User: The target is 8-oxo-dGTP diphosphatase from the Terrabacteria group, possibly just one domain of it.

Target sequence: MINVVAAIIKNKEGKILIAQRNLKKAQGGLWEFPGGKVEYGETQEAAIVREIKEELNMDIKFDECFDEKIYKYPEKTIRLIAINCSMIGDTYEVREHEQIVWVTPDEFFNYKFAPADIYFVNKIVNNK

Starting nanobody, numbered sequentially along the chain: EVQLVESGGGLVQAGGSLRLSCVASGIDISSDVMAWYRQPPGNERDWVATIFDENTDYADSVKGRFTVSRDNAKNTLYLQMNSLEPEDTATYYCWDAFSPIWGQGTLVTVSS

In silico complex, binder last:
Amino acid sequence: MINVVAAIIKNKEGKILIAQRNLKKAQGGLWEFPGGKVEYGETQEAAIVREIKEELNMDIKFDECFDEKIYKYPEKTIRLIAINCSMIGDTYEVREHEQIVWVTPDEFFNYKFAPADIYFVNKIVNNK
Amino acid sequence: EVQLVESGGGLVQAGGSLRLSCVASGIDISSDVMAWYRQPPGNERDWVATIFDENTDYADSVKGRFTVSRDNAKNTLYLQMNSLEPEDTATYYCWDAFSPIWGQGTLVTVSS
Repeated sequence: MINVVAAIIKNKEGKILIAQRNLKKAQGGLWEFPGGKVEYGETQEAAIVREIKEELNMDIKFDECFDEKIYKYPEKTIRLIAINCSMIGDTYEVREHEQIVWVTPDEFFNYKFAPADIYFVNKIVNNK
Repeated sequence: EVQLVESGGGLVQAGGSLRLSCVASGIDISSDVMAWYRQPPGNERDWVATIFDENTDYADSVKGRFTVSRDNAKNTLYLQMNSLEPEDTATYYCWDAFSPIWGQGTLVTVSS
């Protein structure tokens, strides 16, 4: 089973970051909560901070685990772990994604999300 | 033209049941992420249920009472609603994540 962390990052205005996957990558052009695989011996907090720094050059604070969902695919099982985070400061650099946007939950429905992220989209919508 | 059309809403007594249908045209929904949302009077739209392949997910408020399913031969999404409560009163919307597109909604009123 592969552990993957995804960040639900809020800015000072309370808006949530979503990122558009690079068009040349798998599921390119779909929107997601950014993150990546937890490496061997790495905590979820260390993983999400590292991944967001690598992908966005953004400093974030780990706040708490939000939710998780297990996805069984033919060749692998993924545990996708959504983590509530806060943006530290206001600087970033989009390094790997096509773009990012800051949105309210009501605006999620304007975006085509990767299927695995839709569970968390819906959980956020109902906790607003 | 891609279109989702909901039906099956109406007035029902508390404790009763309804089955909503959402017929899709212009797209094949058989492998899409499909969902039901609802908008109570004067409130924002809430998520109710999602289906993706064999996987279903439900909002806590409807677990055990509502069942989402689809009939791929009819290109139709269903929501079976049992043990209805007045709090379930809302306009119910069908949604396809891959378009993305909303249906026009069907009104469900649950009286006490």

All structures and binding outcomes here are predictions from modelled complexes, not measurements.

The first candidate swaps F to A at position 52 of the binder, in CDR2, where the ring rests on the target's P115. What happens?

Model: Computed binding goes down sharply, and the binder has no reliable pose. Aromatic rings stack well on proline, and alanine is probably too small to replace that contact. The starting design stays.

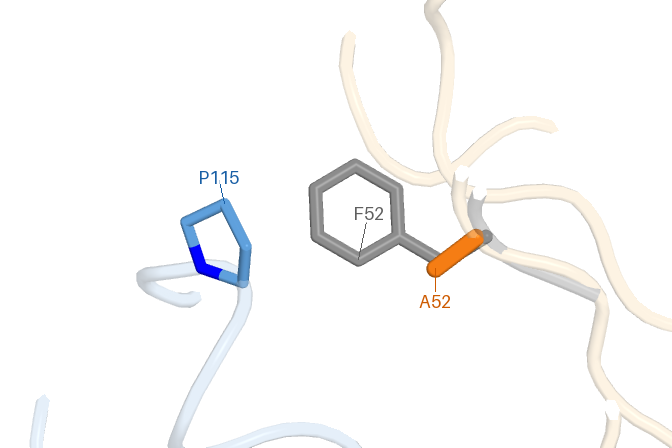
F to A at position 52 near the target's P115, with the old side chain gray, the new one orange and target residues blue. Dashes in these pictures mark polar contacts in a single prediction; the text follows the consensus of the predictions, so the two can differ.

User: What about N to D at position 55? This CDR2 asparagine has no stable contact with the target.

Model: The swap is predicted to be helpful. D55 forms a salt bridge with K69, on a target strand, so the gain likely comes from adding a complementary charge with little change in shape. This becomes the best design so far.

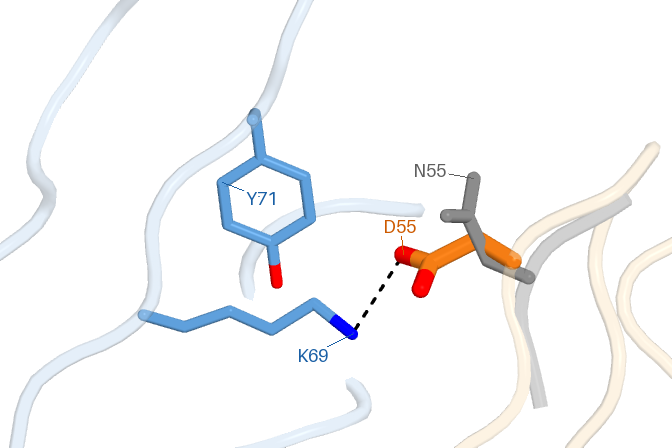
N to D at position 55, with the target's K69 and Y71.

User: Nearby, the binder's D57 also pairs with the target's K69 and lies against its Y119. How does D to Y at position 57 fare?

Model: It scores far below the best design so far, with no dependable placement on the target. Tyrosine gives up the charge and adds bulk, and either could be responsible. D57 stays.

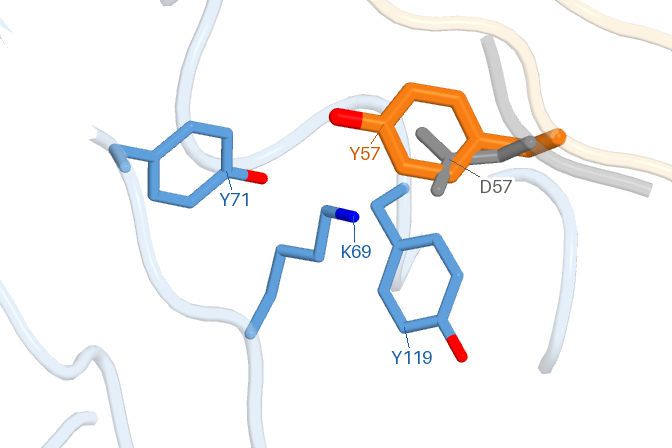
D to Y at position 57, with the target's K69, Y71 and Y119.

User: And D to F at position 55, replacing the other aspartate paired with the target's K69?

Model: That is predicted to be very harmful, leaving the pose uncertain. The earlier asparagine managed without a salt bridge, so a large hydrophobic ring probably suits this spot poorly in its own right. D55 is kept.

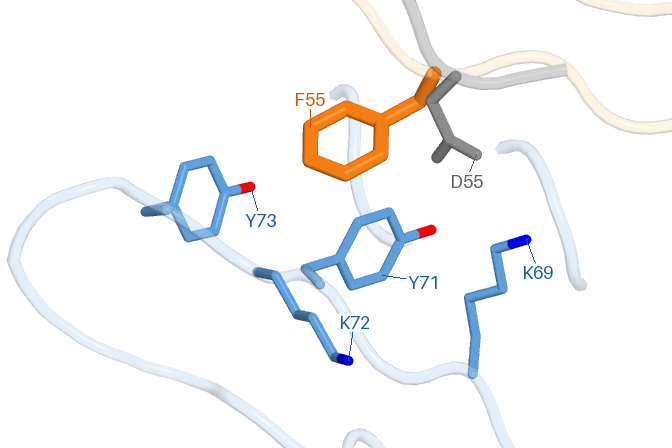
D to F at position 55, with the target's K69, Y71, K72 and Y73.

User: This candidate combines D to S at position 32, in CDR1, with T to E at position 56, in CDR2. Neither original residue touches the target consistently.

Model: Computed binding goes up, and both swaps are carried forward. The new residues make no lasting contact either, so the contacts don't explain the gain, and neither swap can be credited alone.

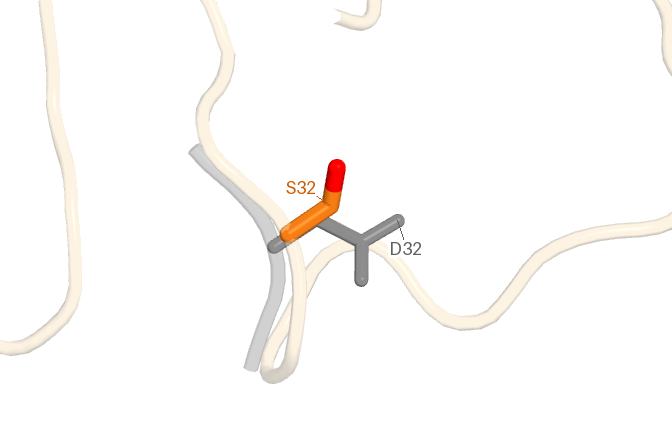
D to S at position 32, with no target residue close enough to be drawn.

User: In CDR3, the binder's W95 sits against F109 on a target helix. What does W to M at position 95 do?

Model: It scores far below the best design so far. Methionine only grazes F109, the binder shifts, and its F98 loses a backbone hydrogen bond to the target's K112. The broad tryptophan ring probably seats the binder in a way a slim, flexible chain cannot, so it stays.

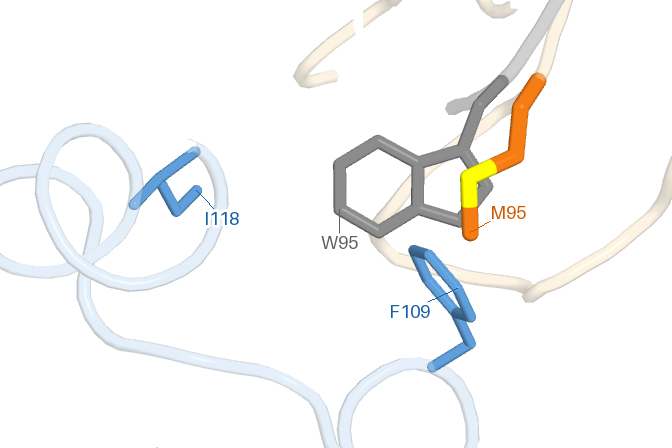
W to M at position 95, with the target's F109 and I118.

User: How about P to L at position 100? This CDR3 proline only brushes the target's F109 and Y111.

Model: This one is predicted to be helpful and joins the best design so far. L100 nestles against the target's N110 and Y111, likely filling space that proline leaves open. Elsewhere, the binder's Y37 gains packing against the target's N122, while its E44 comes near the target's D106, a potentially repulsive pairing.

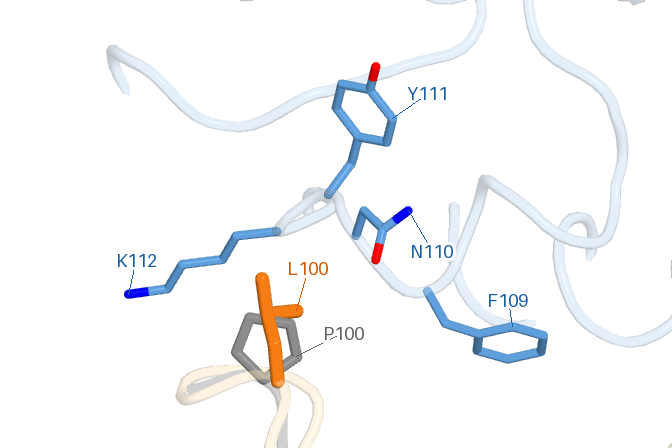
P to L at position 100, with the target's F109, N110, Y111 and K112.

User: Take D to S at position 55 together with D to F at position 57. Both aspartates bridge to the target's K69, and D57 also packs against that lysine and Y119.

Model: Computed binding goes down steeply, and no convincing pose emerges. The swaps can't be separated, but together they remove both salt bridges to K69, a plausible cause. Both aspartates remain.

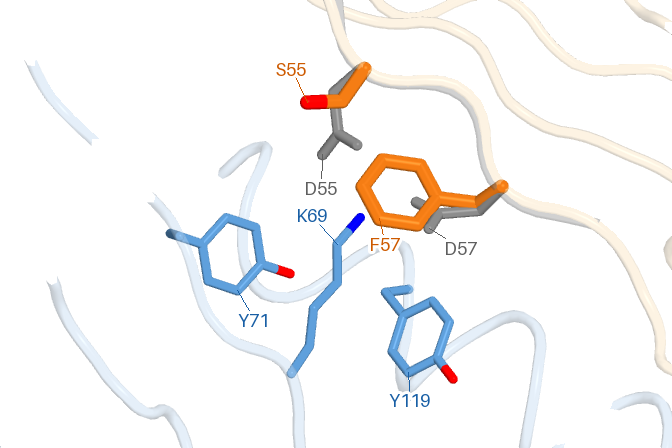
D to S at position 55 and D to F at position 57, laid onto the earlier design's pose, with the target's K69, Y71 and Y119.

User: The binder's V33, in CDR1, contacts the target's P115 and I118. What comes of V to M at position 33?

Model: It is predicted to be harmless, scoring about level, so valine stays. Methionine touches the same residues, suggesting this hydrophobic patch accepts either side chain. The binder's R45 gains a backbone hydrogen bond to the target's K128 and its E44 moves away from the target's D106, with no net benefit.

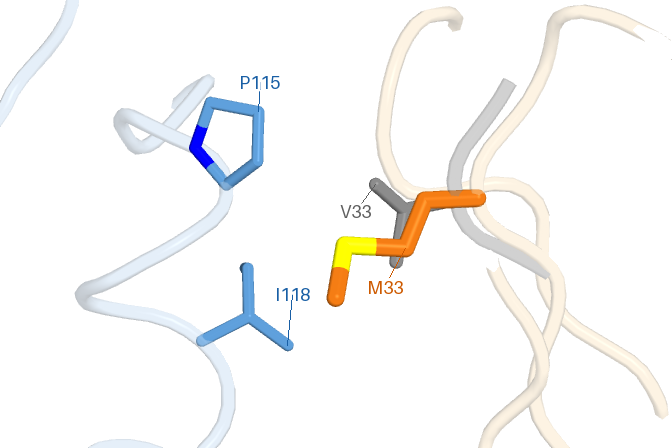
V to M at position 33, with the target's P115 and I118.

User: What about D to K at position 57, where the aspartate meets the target's K69 and Y119?

Model: The candidate scores far below the best design so far and lacks a trustworthy pose. It puts a positive charge beside K69, probably turning attraction into repulsion. Aspartate is retained.

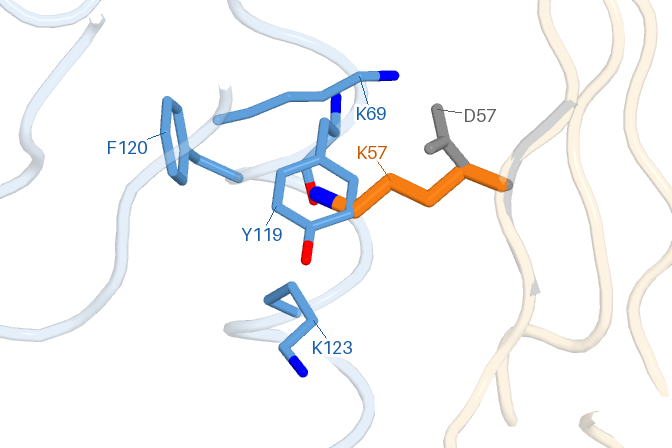
D to K at position 57, laid onto the earlier design's pose, with the target's K69, Y119, F120 and K123.

User: The binder's A97, in CDR3, makes only faint contact with the target's K112 and I118. How does A to V at position 97 do?

Model: Computed binding goes down, so alanine stays. Valine does pack against I118, and the contacts offer no clear reason for the loss. Its branched side chain may crowd the loop.

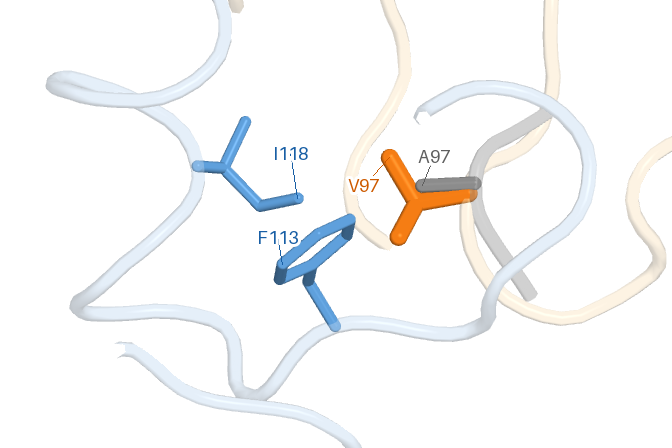
A to V at position 97, with the target's F113 and I118.

User: Consider T to N at position 50 with D to P at position 55, both in CDR2. T50 hydrogen-bonds to the target's N122, and D55 pairs with its K69.

Model: The pair is predicted to be very harmful and is dropped. N50 keeps the hydrogen bond, while P55 hardly reaches K69. The missing salt bridge and proline's rigid backbone are the likelier causes, though N50 may contribute.

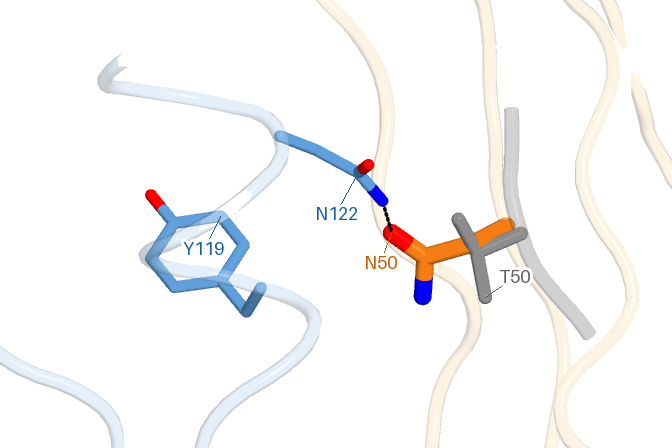
T to N at position 50, with the target's Y119 and N122.

User: And F to M at position 98? This CDR3 ring lies on the target's P115.

Model: Computed binding is essentially unchanged, and F98 stays. M98 loses the P115 packing but makes a backbone hydrogen bond to the target's K112, as F98 does in the starting design. One contact may offset the other.

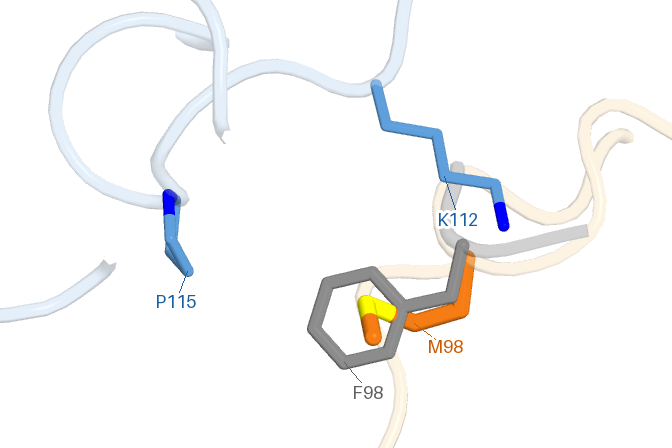
F to M at position 98, with the target's K112 and P115.

User: What happens with L to V at position 100, where leucine leans on the target's N110 and Y111?

Model: It scores below the best design so far. Valine touches the target's K112 instead, probably being too short to fill leucine's place. The binder's R45 picks up a backbone hydrogen bond to the target's K128, but that doesn't compensate, and leucine remains.

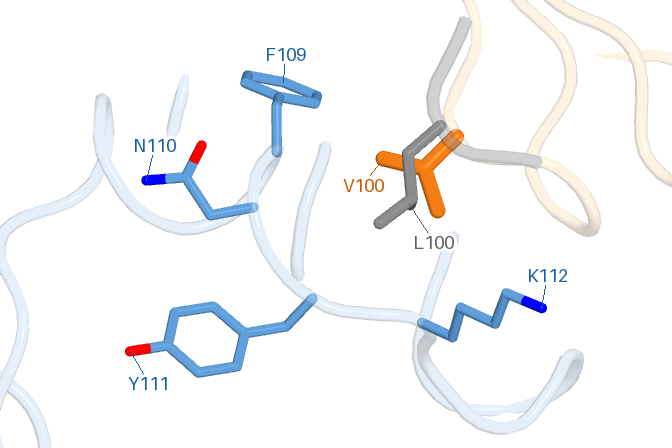
L to V at position 100, with the target's F109, N110, Y111 and K112.

User: This candidate has V to D at position 33 and F to W at position 52. Both original residues touch the target's P115, and V33 also touches its I118.

Model: Computed binding goes down heavily, with no well-defined pose, so neither is kept. A charge on that hydrophobic patch could be costly, and tryptophan could be too large, but their effects can't be told apart.

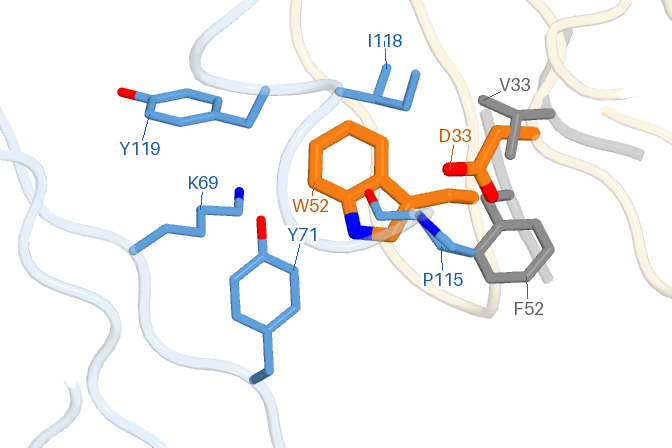
V to D at position 33 and F to W at position 52, with the target's K69, Y71, P115, I118 and Y119.

User: How about A to E at position 97 plus L to W at position 100? The alanine skims the target's K112 and I118, and the leucine meets its N110 and Y111.

Model: Together they are predicted to be very harmful and are set aside. E97 packs against I118, while W100 hydrogen-bonds to the target's F109 backbone and touches its Y111, K112, F113 and I118. However, the binder's V33 loses P115 and I118, and its F52 loses P115. The combined bulk in CDR3 may pry the other loops away.

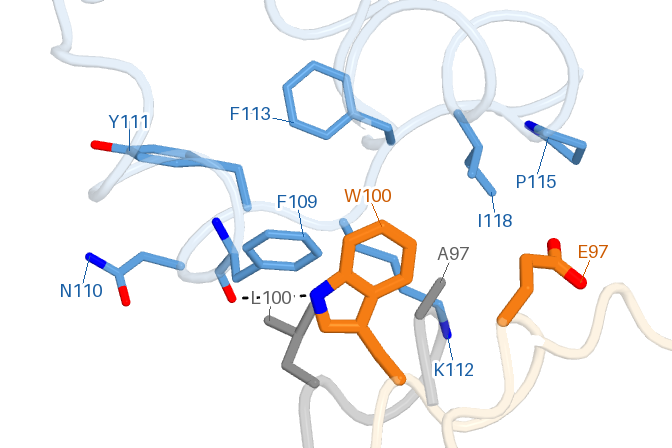
A to E at position 97 and L to W at position 100, with the target's F109 through F113, P115 and I118.

User: Take F to Y at position 52 with D to L at position 57. The ring covers the target's P115, and the aspartate engages its K69 and Y119.

Model: This scores far below the best design so far, with an unresolved pose, and isn't carried forward. Losing the acid fits the other results at position 57, although the added tyrosine hydroxyl can't be judged separately.

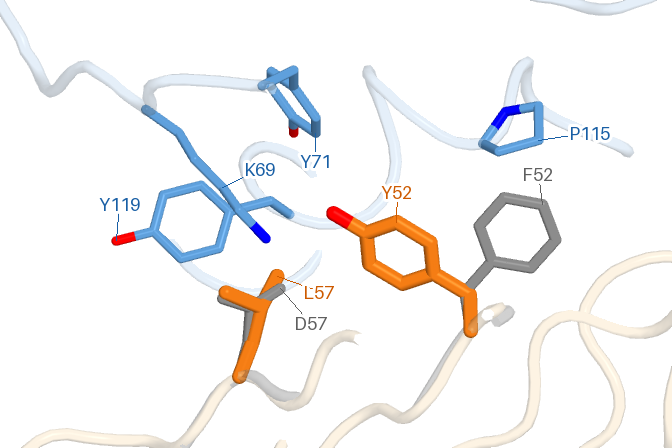
F to Y at position 52 and D to L at position 57, laid onto the earlier design's pose, with the target's K69, Y71, P115 and Y119.

User: And L to R at position 100, replacing the leucine against the target's N110 and Y111?

Model: Computed binding goes down sharply, and the binder finds no credible pose. Arginine likely fits poorly in a spot that suits leucine, and it may be repelled by the target's nearby K112. Leucine stays.

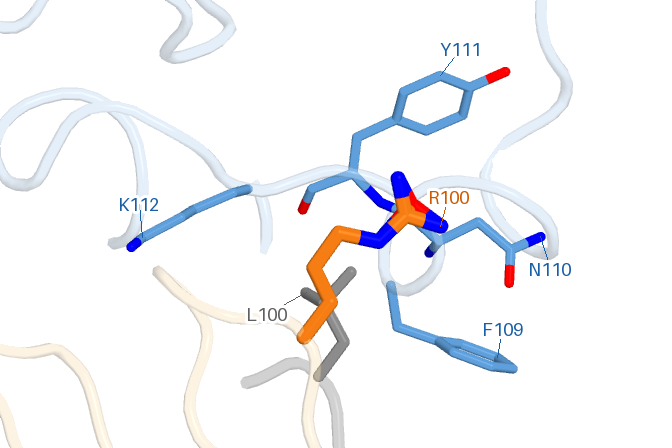
L to R at position 100, with the target's F109, N110, Y111 and K112.

User: Which design is best overall, and what does this target want from a binder?

Model: The best carries D to S at position 32, N to D at position 55, T to E at position 56 and P to L at position 100. It scores far above the start, with a confidently predicted interface.

Final sequence: EVQLVESGGGLVQAGGSLRLSCVASGIDISSSVMAWYRQPPGNERDWVATIFDEDEDYADSVKGRFTVSRDNAKNTLYLQMNSLEPEDTATYYCWDAFSLIWGQGTLVTVSS

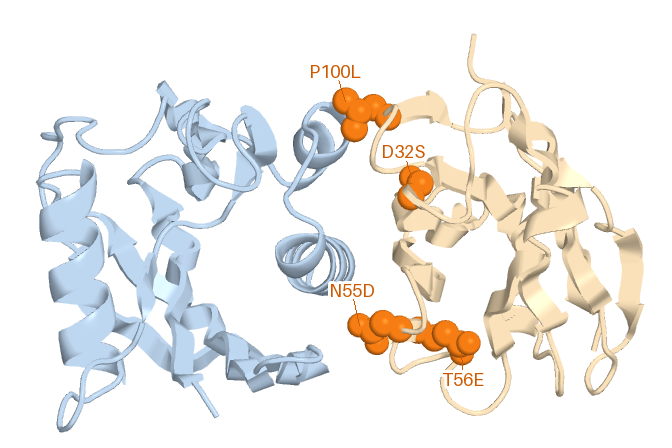
The whole final complex, with the target pale blue, the binder pale orange and the side chains that differ from the start as orange spheres.

The predictions favor aspartates at binder positions 55 and 57, facing the target's K69. They also favor well-fitted hydrophobic side chains: phenylalanine at 52 on the target's P115, tryptophan at 95 on its F109, and leucine at 100 against its N110 and Y111. Alanine is preferred to valine at 97, methionine is tolerated at 33 and 98, and S32 and E56 are supported only as a pair.

The binder's framework also takes part in the model, though no swap probes it. Y37 and W102 rest on the target's F109, W47 lies along its Y119, N122 and N126, and D60 pairs with its K123. The binder's Y37 and CDR2 residue T50 both hydrogen-bond to that N122.

The predictions argue against removing or reversing the negative charges facing K69, shrinking the rings at 52 and 95, putting valine or arginine at 100, or enlarging 97 and 100 together. They favor added contacts that leave the existing ones in place.